Researcher: What surface does this minibinder cover on its target, a DUF86 domain-containing protein from Coriobacteriia?

The target sequence is: MGSELLSYVREYGITANKIMSDHVVQWTLATPLYNIGEQVHHLSSELKEANPDIPWFKIAGMRHRLVHDYESTNWMIVAQTVLEDIPAFLQDIEHVVLPRSPEE

The starting binder is: NSSSSSSLSLLKKQLRNLKILFKLFIEIMKLIGEYLEAKERGGSEKEIKKLIEKKKKGVEKQDKEFKKAKEDYEQ

Here is the predicted structure of the unmutated complex.
């Protein structure tokens, strides 16, 4: 999934400048990214503690960064998240370590 | 153990649901790319409008899956 996302970004030339300047792109991104952030937020702390190198808080934090008032949204941070953090996160979650029971 | 098994089962379901949201997000990113490409090459008004509608439908599909996934951790 991460390499597929990067392939589309490269193929179509999706850049930070385009995300920061195109309101249709911004409207298209807002809801899906908020939804991803909410879902990551509700993952258990046991999972997150078992995988401390994965930046869960960075992805979950998107639910706070994406507000209805587009003027208040920092689209440069959103663009960095979409173009850099999400592709890396998608590679990481393919290999997550599930938390173990205290018993064998 | 059954408590741990139930917890692990829910966690696996949440991870599967998250991967579905990301898969749909990646499809939305492809549609964004098509929109930007068409806009940049001066595509017709009709073509641009069609691509905007496709993106809107992709977002609606992802949001619908999110609402289903949300039920897994609410009452």
């Amino acid at each position: 999934m991460g390499s597929e996302l990067l392939s589309y970004v490269r193929e179509y030339g999706i850049t930070a400048n385009k995300i920061m300047s195109d309101h249709v792109v911004q409207w298209t991104l807002a809801t899906p990214l908020y939804n991803i952030g909410e879902q990551v937020h509700h993952l258990s702390s046991e999972l997150k503690e078992a995988n401390p190198d994965i930046p869960w808080f960075k992805i979950a934090g998107m639910r706070h960064r994406l507000v209805h008032d587009y003027e208040s949204t920092n689209w440069m941070i959103v663009a960095q998240t979409v173009l850099e953090d999400i592709p890396a996160f998608l590679q990481d979650i393919e290999h997550v370590v599930l938390p173990r029971s205290p018993e064998e | 153990n059954s408590s741990s098994s139930s917890s692990l089962s829910l966690l696996k379901k949440q991870l599967r649901n998250l991967k579905i949201l990301f898969k749909l997000f990646i499809e939305i990113m492809k549609l964004i790319g098509e929109y930007l490409e068409a806009k940049e090459r001066g595509g017709s008004e009709k073509e641009i409008k069609k691509l905007i509608e496709k993106k809107k439908k992709g977002v609606e599909k992802q949001d619908k899956e999110f609402k289903k996934a949300k039920e897994d951790y609410e009452q």

Modeller: It covers a mostly helical face with a hydrophobic middle and polar margins. The binder's first helix lays F22 and F25 into a patch that includes target I36 and I86, while its second helix follows the target from T28 past N35 to H42. All structures and binding effects here are computed, not measured.

Researcher: What happens with S7K and Y73W together?

Modeller: The pair is predicted to stabilize the complex. On the second helix, Y73 rests against target H42, whereas the larger tryptophan spans target E38, Q39 and H42. On the first helix, S7 has no lasting contact and K7 only grazes target E46. The broader ring looks the likelier contributor, though this design cannot separate them. Both changes enter the parent sequence, on which the next design is built.

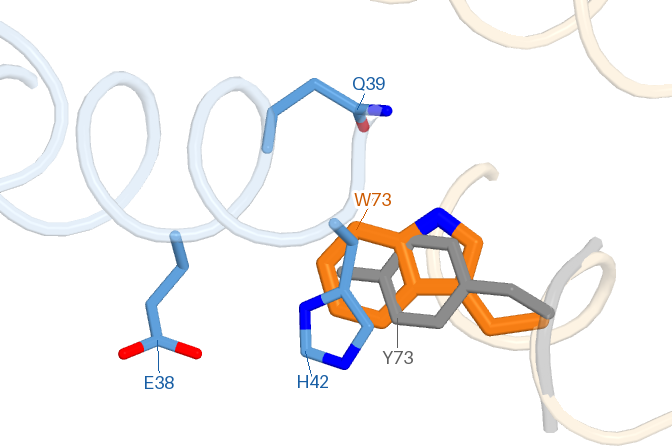
Y73W beside target E38, Q39 and H42, with the old side chain gray, the new one orange and target residues blue. Throughout, dashed lines are the polar contacts of just the one model drawn; some don't hold up in repeat predictions, and the text doesn't count them.

Researcher: What about S4D, near the binder's N-terminus?

Modeller: It is predicted to be harmless, with no gain. Serine brushes target S101, while aspartate sits near the similarly negative target E103. Any repulsion may be softened by water at this edge of the interface. The parent sequence keeps S4.

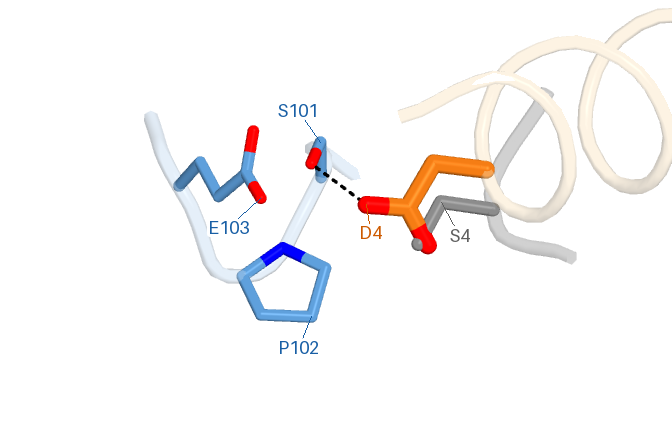
S4D with target S101, P102 and E103.

Researcher: And F22L, in the hydrophobic patch?

Modeller: Predicted stability stays about the same. Leucine retains the phenylalanine's contacts with target I36, F89 and L90 but gives up M1 and I86. New contacts elsewhere, including binder I26 against target L90, may compensate. A smaller hydrophobic side chain seems adequate, but F22 stays.

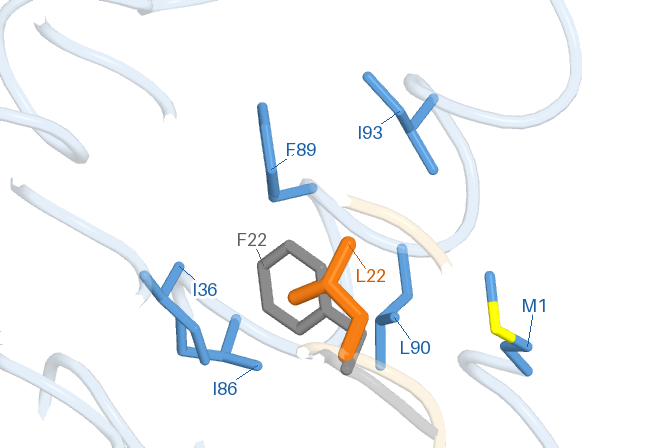
F22L among target M1, I36, I86, F89, L90 and I93.

Researcher: How does G33A fare with W73Y?

Modeller: This design is predicted to destabilize the complex greatly. Alanine presses against target Y12 and I14, which glycine only skims, and the restored tyrosine loses the tryptophan's hold on target E38, Q39 and H42. Binder E34 and E37 also leave target Y12, so the added methyl may crowd a close approach of the first helix. Either change could be responsible, and neither is kept.

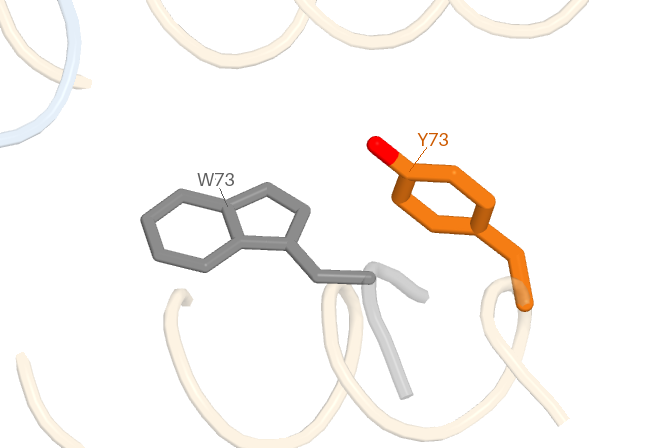
W73Y, with the old binder laid onto the new pose and no target residue near enough to draw.

Researcher: What if L18V and M29V are combined on the first helix?

Modeller: Together they are predicted to be neutral. V18 keeps the leucine's contacts with target Q39 and V40 and adds L43. V29 still meets target L5 but lacks methionine's reach to I14 and V82. The gains and losses may cancel, and the parent sequence is unchanged.

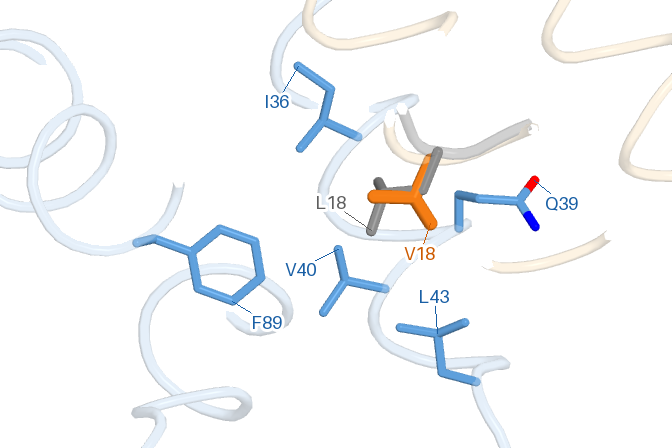
L18V with target I36, Q39, V40, L43 and F89.

Researcher: What do L21I and F66D do?

Modeller: They are predicted to be very harmful. I21 keeps the leucine's contact with target Q39 and adds I36. On the second helix, however, F66 lies across target N35 and E38, and aspartate engages neither. Replacing a broad ring with a negative charge near a glutamate is a plausible cause, though the changes are not separated. Both are dropped.

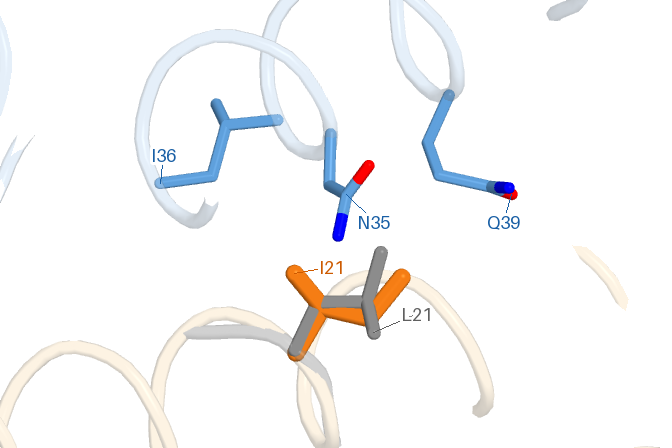
L21I beside target N35, I36 and Q39.

Researcher: What does Q62N do on the second helix?

Modeller: It is predicted to destabilize the complex severely. Q62 sits against target P32 and hydrogen bonds to both that residue's backbone and target N35. Asparagine loses all of this, and binder V59 also parts from target P32. The amide is the same, but with one methylene fewer it probably cannot reach. Q62 stays.

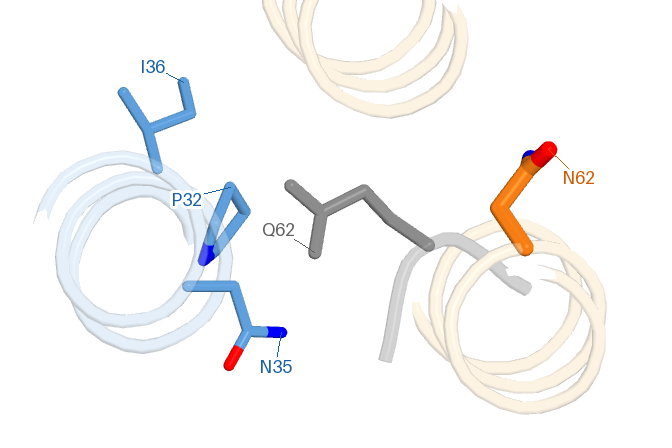
Q62N with target P32, N35 and I36.

Researcher: And F66T by itself?

Modeller: A large destabilization is predicted. Threonine touches target N35 and even hydrogen bonds to it, but loses the ring's contact with target E38, while binder W73 slips off target Q39. As F66D also hinted, covering this surface seems to matter more than offering it a small polar group. F66 is retained.

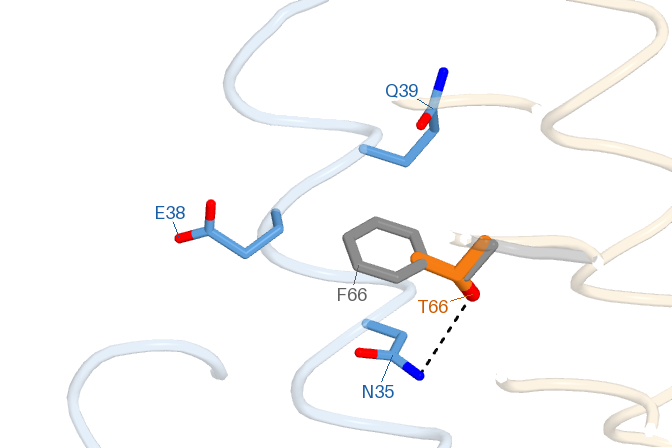
F66T near target N35, E38 and Q39.

Researcher: What about A69D, a turn further along?

Modeller: This change is predicted to be very harmful. Alanine lightly touches target Q39, and aspartate finds no steady partner. Binder L18, K19 and K55 lose contacts while others form, suggesting a shifted fit. A carboxylate may be costly to shield from water here, but the contacts do not establish that. A69 stays.

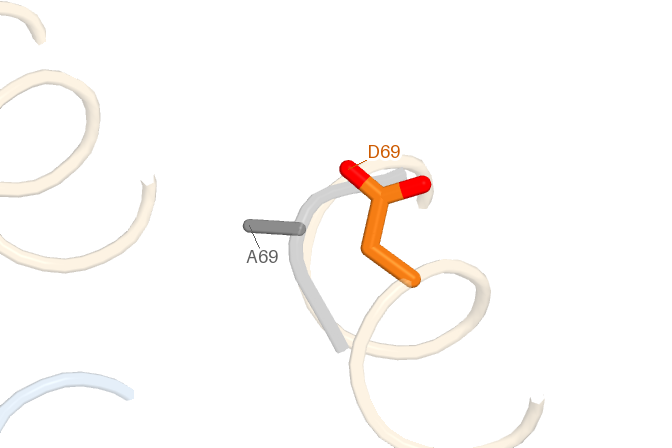
A69D, with the old binder superposed on the new pose and no target residue within drawing range.

Researcher: How does E40D compare?

Modeller: It is predicted to be harmless. Either acid at this first-helix position forms a salt bridge with target K18, so the pairing apparently tolerates a shorter side chain. With nothing gained, the parent sequence keeps E40.

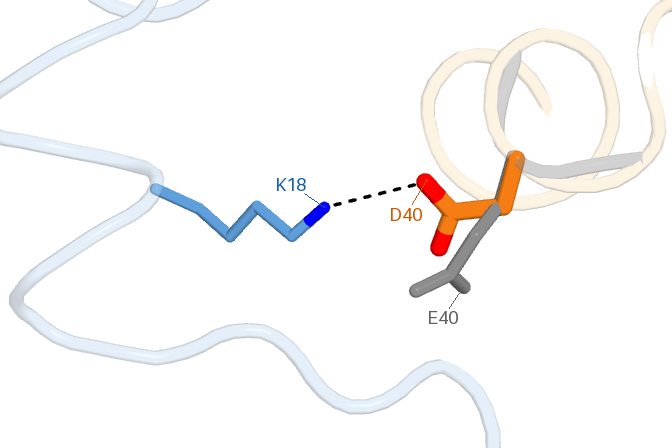
E40D beside target K18.

Researcher: And D63L?

Modeller: Leucine is predicted to destabilize the complex substantially. D63 lies against target T31 and hydrogen bonds to target N35, whereas leucine merely grazes N35. Binder K55 and V59 also lose target T28. The polar bond probably helps seat the second helix, a job a hydrocarbon side chain cannot do in the same way. D63 stays.

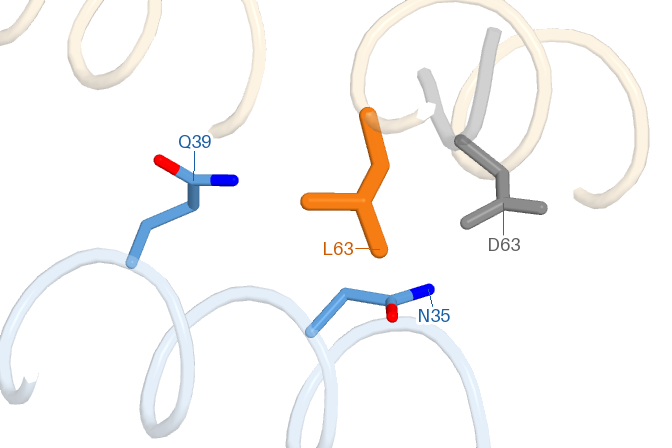
D63L with target N35 and Q39, the old binder overlaid on the new pose.

Researcher: What follows from L11M, early in the first helix?

Modeller: Little change in stability is predicted. Methionine keeps the leucine's contacts with target L47 and P99 and extends to S44 and E46. Touching more of this polar rim evidently need not help, and the change is not carried forward.

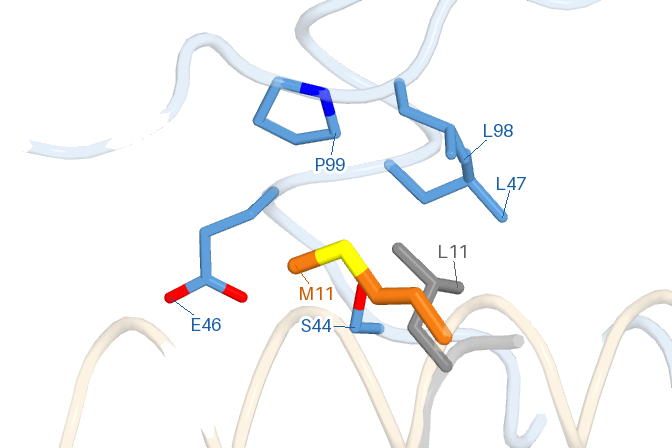
L11M among target S44, E46, L47, L98 and P99.

Researcher: What does W73Y do alone?

Modeller: It is predicted to be harmful, so W73 stays. Tyrosine fails to maintain the contacts with target E38, Q39 and H42. Because binder K7 is still present, this isolates a benefit of tryptophan, presumably its wider surface. The predicted loss is smaller than with G33A included, suggesting that the alanine adds harm of its own.

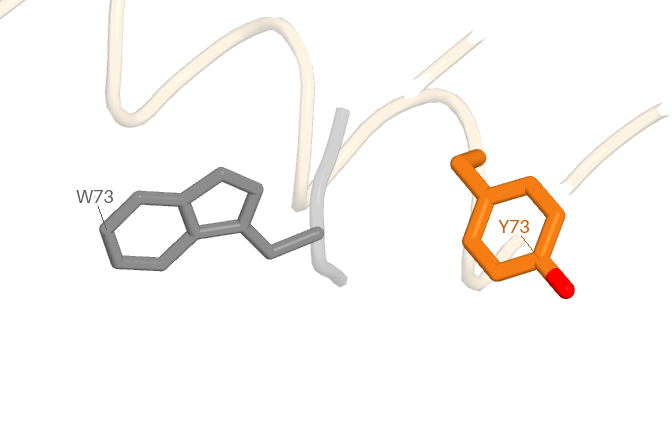
W73Y alone, with the old binder laid onto the new pose and no target residue close enough to show.

Researcher: What about L36M with E37K?

Modeller: The pair is predicted to destabilize the complex greatly. The local contacts do not explain it: position 36 still meets target I14, K18 and V25, and position 37 still meets target Y12. Further away, binder V59 loses target T28 and T31. Neither the more flexible methionine nor the charge reversal can be singled out, and both are dropped.

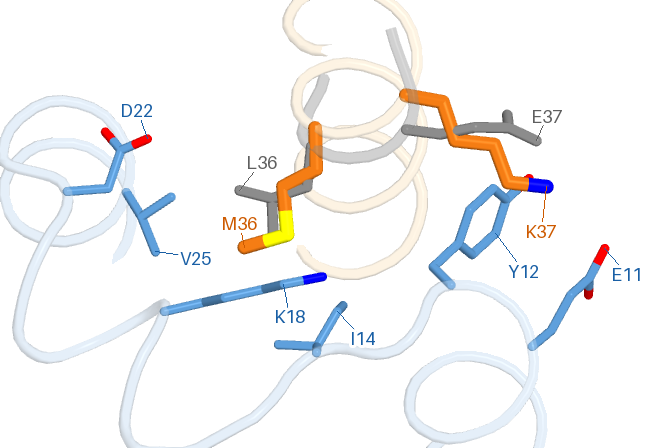
L36M and E37K with target E11, Y12, I14, K18, D22 and V25.

Researcher: And I32V, on the same helix?

Modeller: Removing that one carbon is predicted to be very harmful. Isoleucine fits against target V25, T28 and L29, while valine trades L29 for I14. Binder K55 and V59 also come away from target T28, so the longer branch may help position both helices. I32 remains.

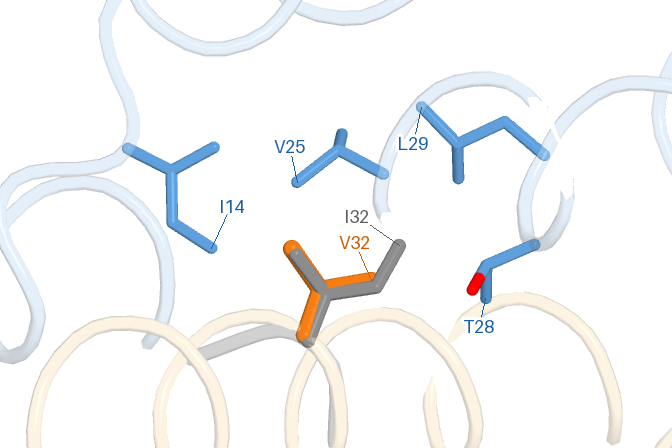
I32V among target I14, V25, T28 and L29.

Researcher: How do L36E and Q62A fare together?

Modeller: Strong destabilization is predicted. Glutamate keeps target K18 but loses the leucine's hydrophobic partners, target I14 and V25, and brings negative charge near target D22. Alanine cannot make the glutamine's hydrogen bonds to target P32 and N35. Q62N suggests that this loss could suffice, so the share due to L36E is unknown. Neither is kept.

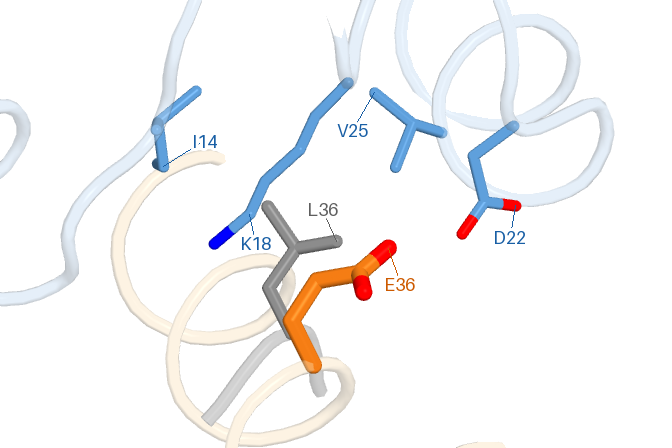
L36E with target I14, K18, D22 and V25.

Researcher: What does K55M do on the second helix?

Modeller: It is predicted to be helpful, and it joins the parent sequence. Both lysine and methionine lie against target T28, so the contacts alone do not explain the gain. Methionine may cover the threonine's methyl group without bringing along a charge that needs water.

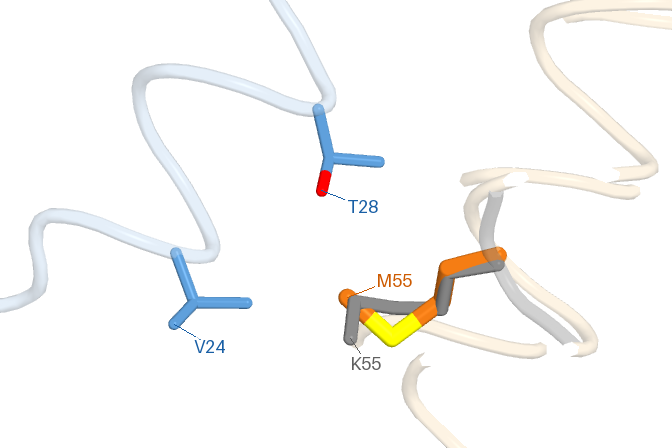
K55M beside target V24 and T28.

Researcher: And A69Y, on that parent sequence?

Modeller: It is predicted to be harmless but no help, so A69 stays. Tyrosine, like alanine, only brushes target Q39, although binder W73 gains a hydrogen bond to target H42. Since a large ring is tolerated, the trouble with A69D is more likely charge than size.

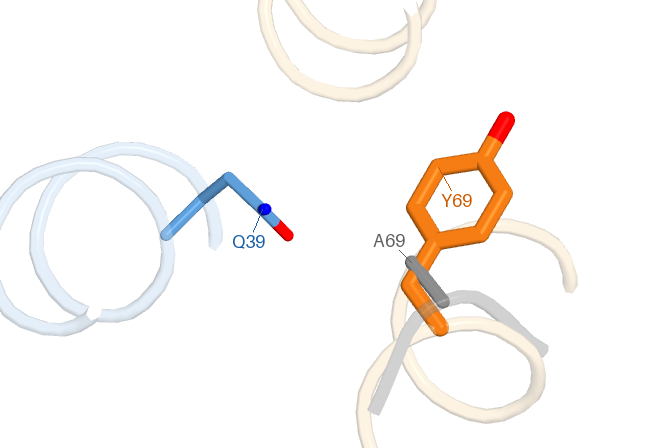
A69Y near target Q39.

Researcher: Which design comes out best overall?

Modeller: The one carrying S7K, K55M and Y73W, which together are predicted to stabilize the complex relative to the start, with a confidently modelled interface.

Its sequence is: NSSSSSKLSLLKKQLRNLKILFKLFIEIMKLIGEYLEAKERGGSEKEIKKLIEKMKKGVEKQDKEFKKAKEDWEQ

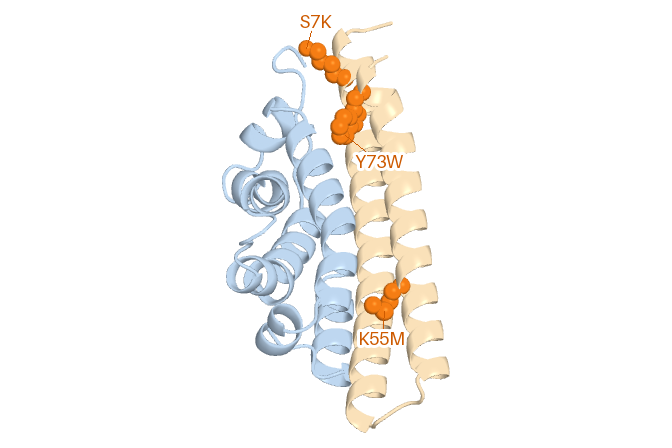
The whole final complex, with the target pale blue, the binder pale orange and the changed side chains K7, M55 and W73 as orange spheres.

Researcher: What does this target want from a binder?

Modeller: The predictions favor a hydrophobic first helix, with F22 and F25 in the central patch, I32 reaching target L29, and L36 against target I14 and V25. On the second helix, they favor precise polar contacts: Q62 bonding to the backbone of target P32, and both Q62 and D63 bonding to target N35. Around these, they favor methionine at 55, phenylalanine at 66 and tryptophan at 73.

Binder positions 4, 11, 22 and 40 tolerate the replacements tried, as do 18 and 29 together. The predictions argue against shortening I32 or Q62, putting leucine at 63, a small polar residue at 66 or aspartate at 69. Less certainly, because the evidence comes from paired changes, they favor leaving G33 small and keeping L36 and E37 as they are.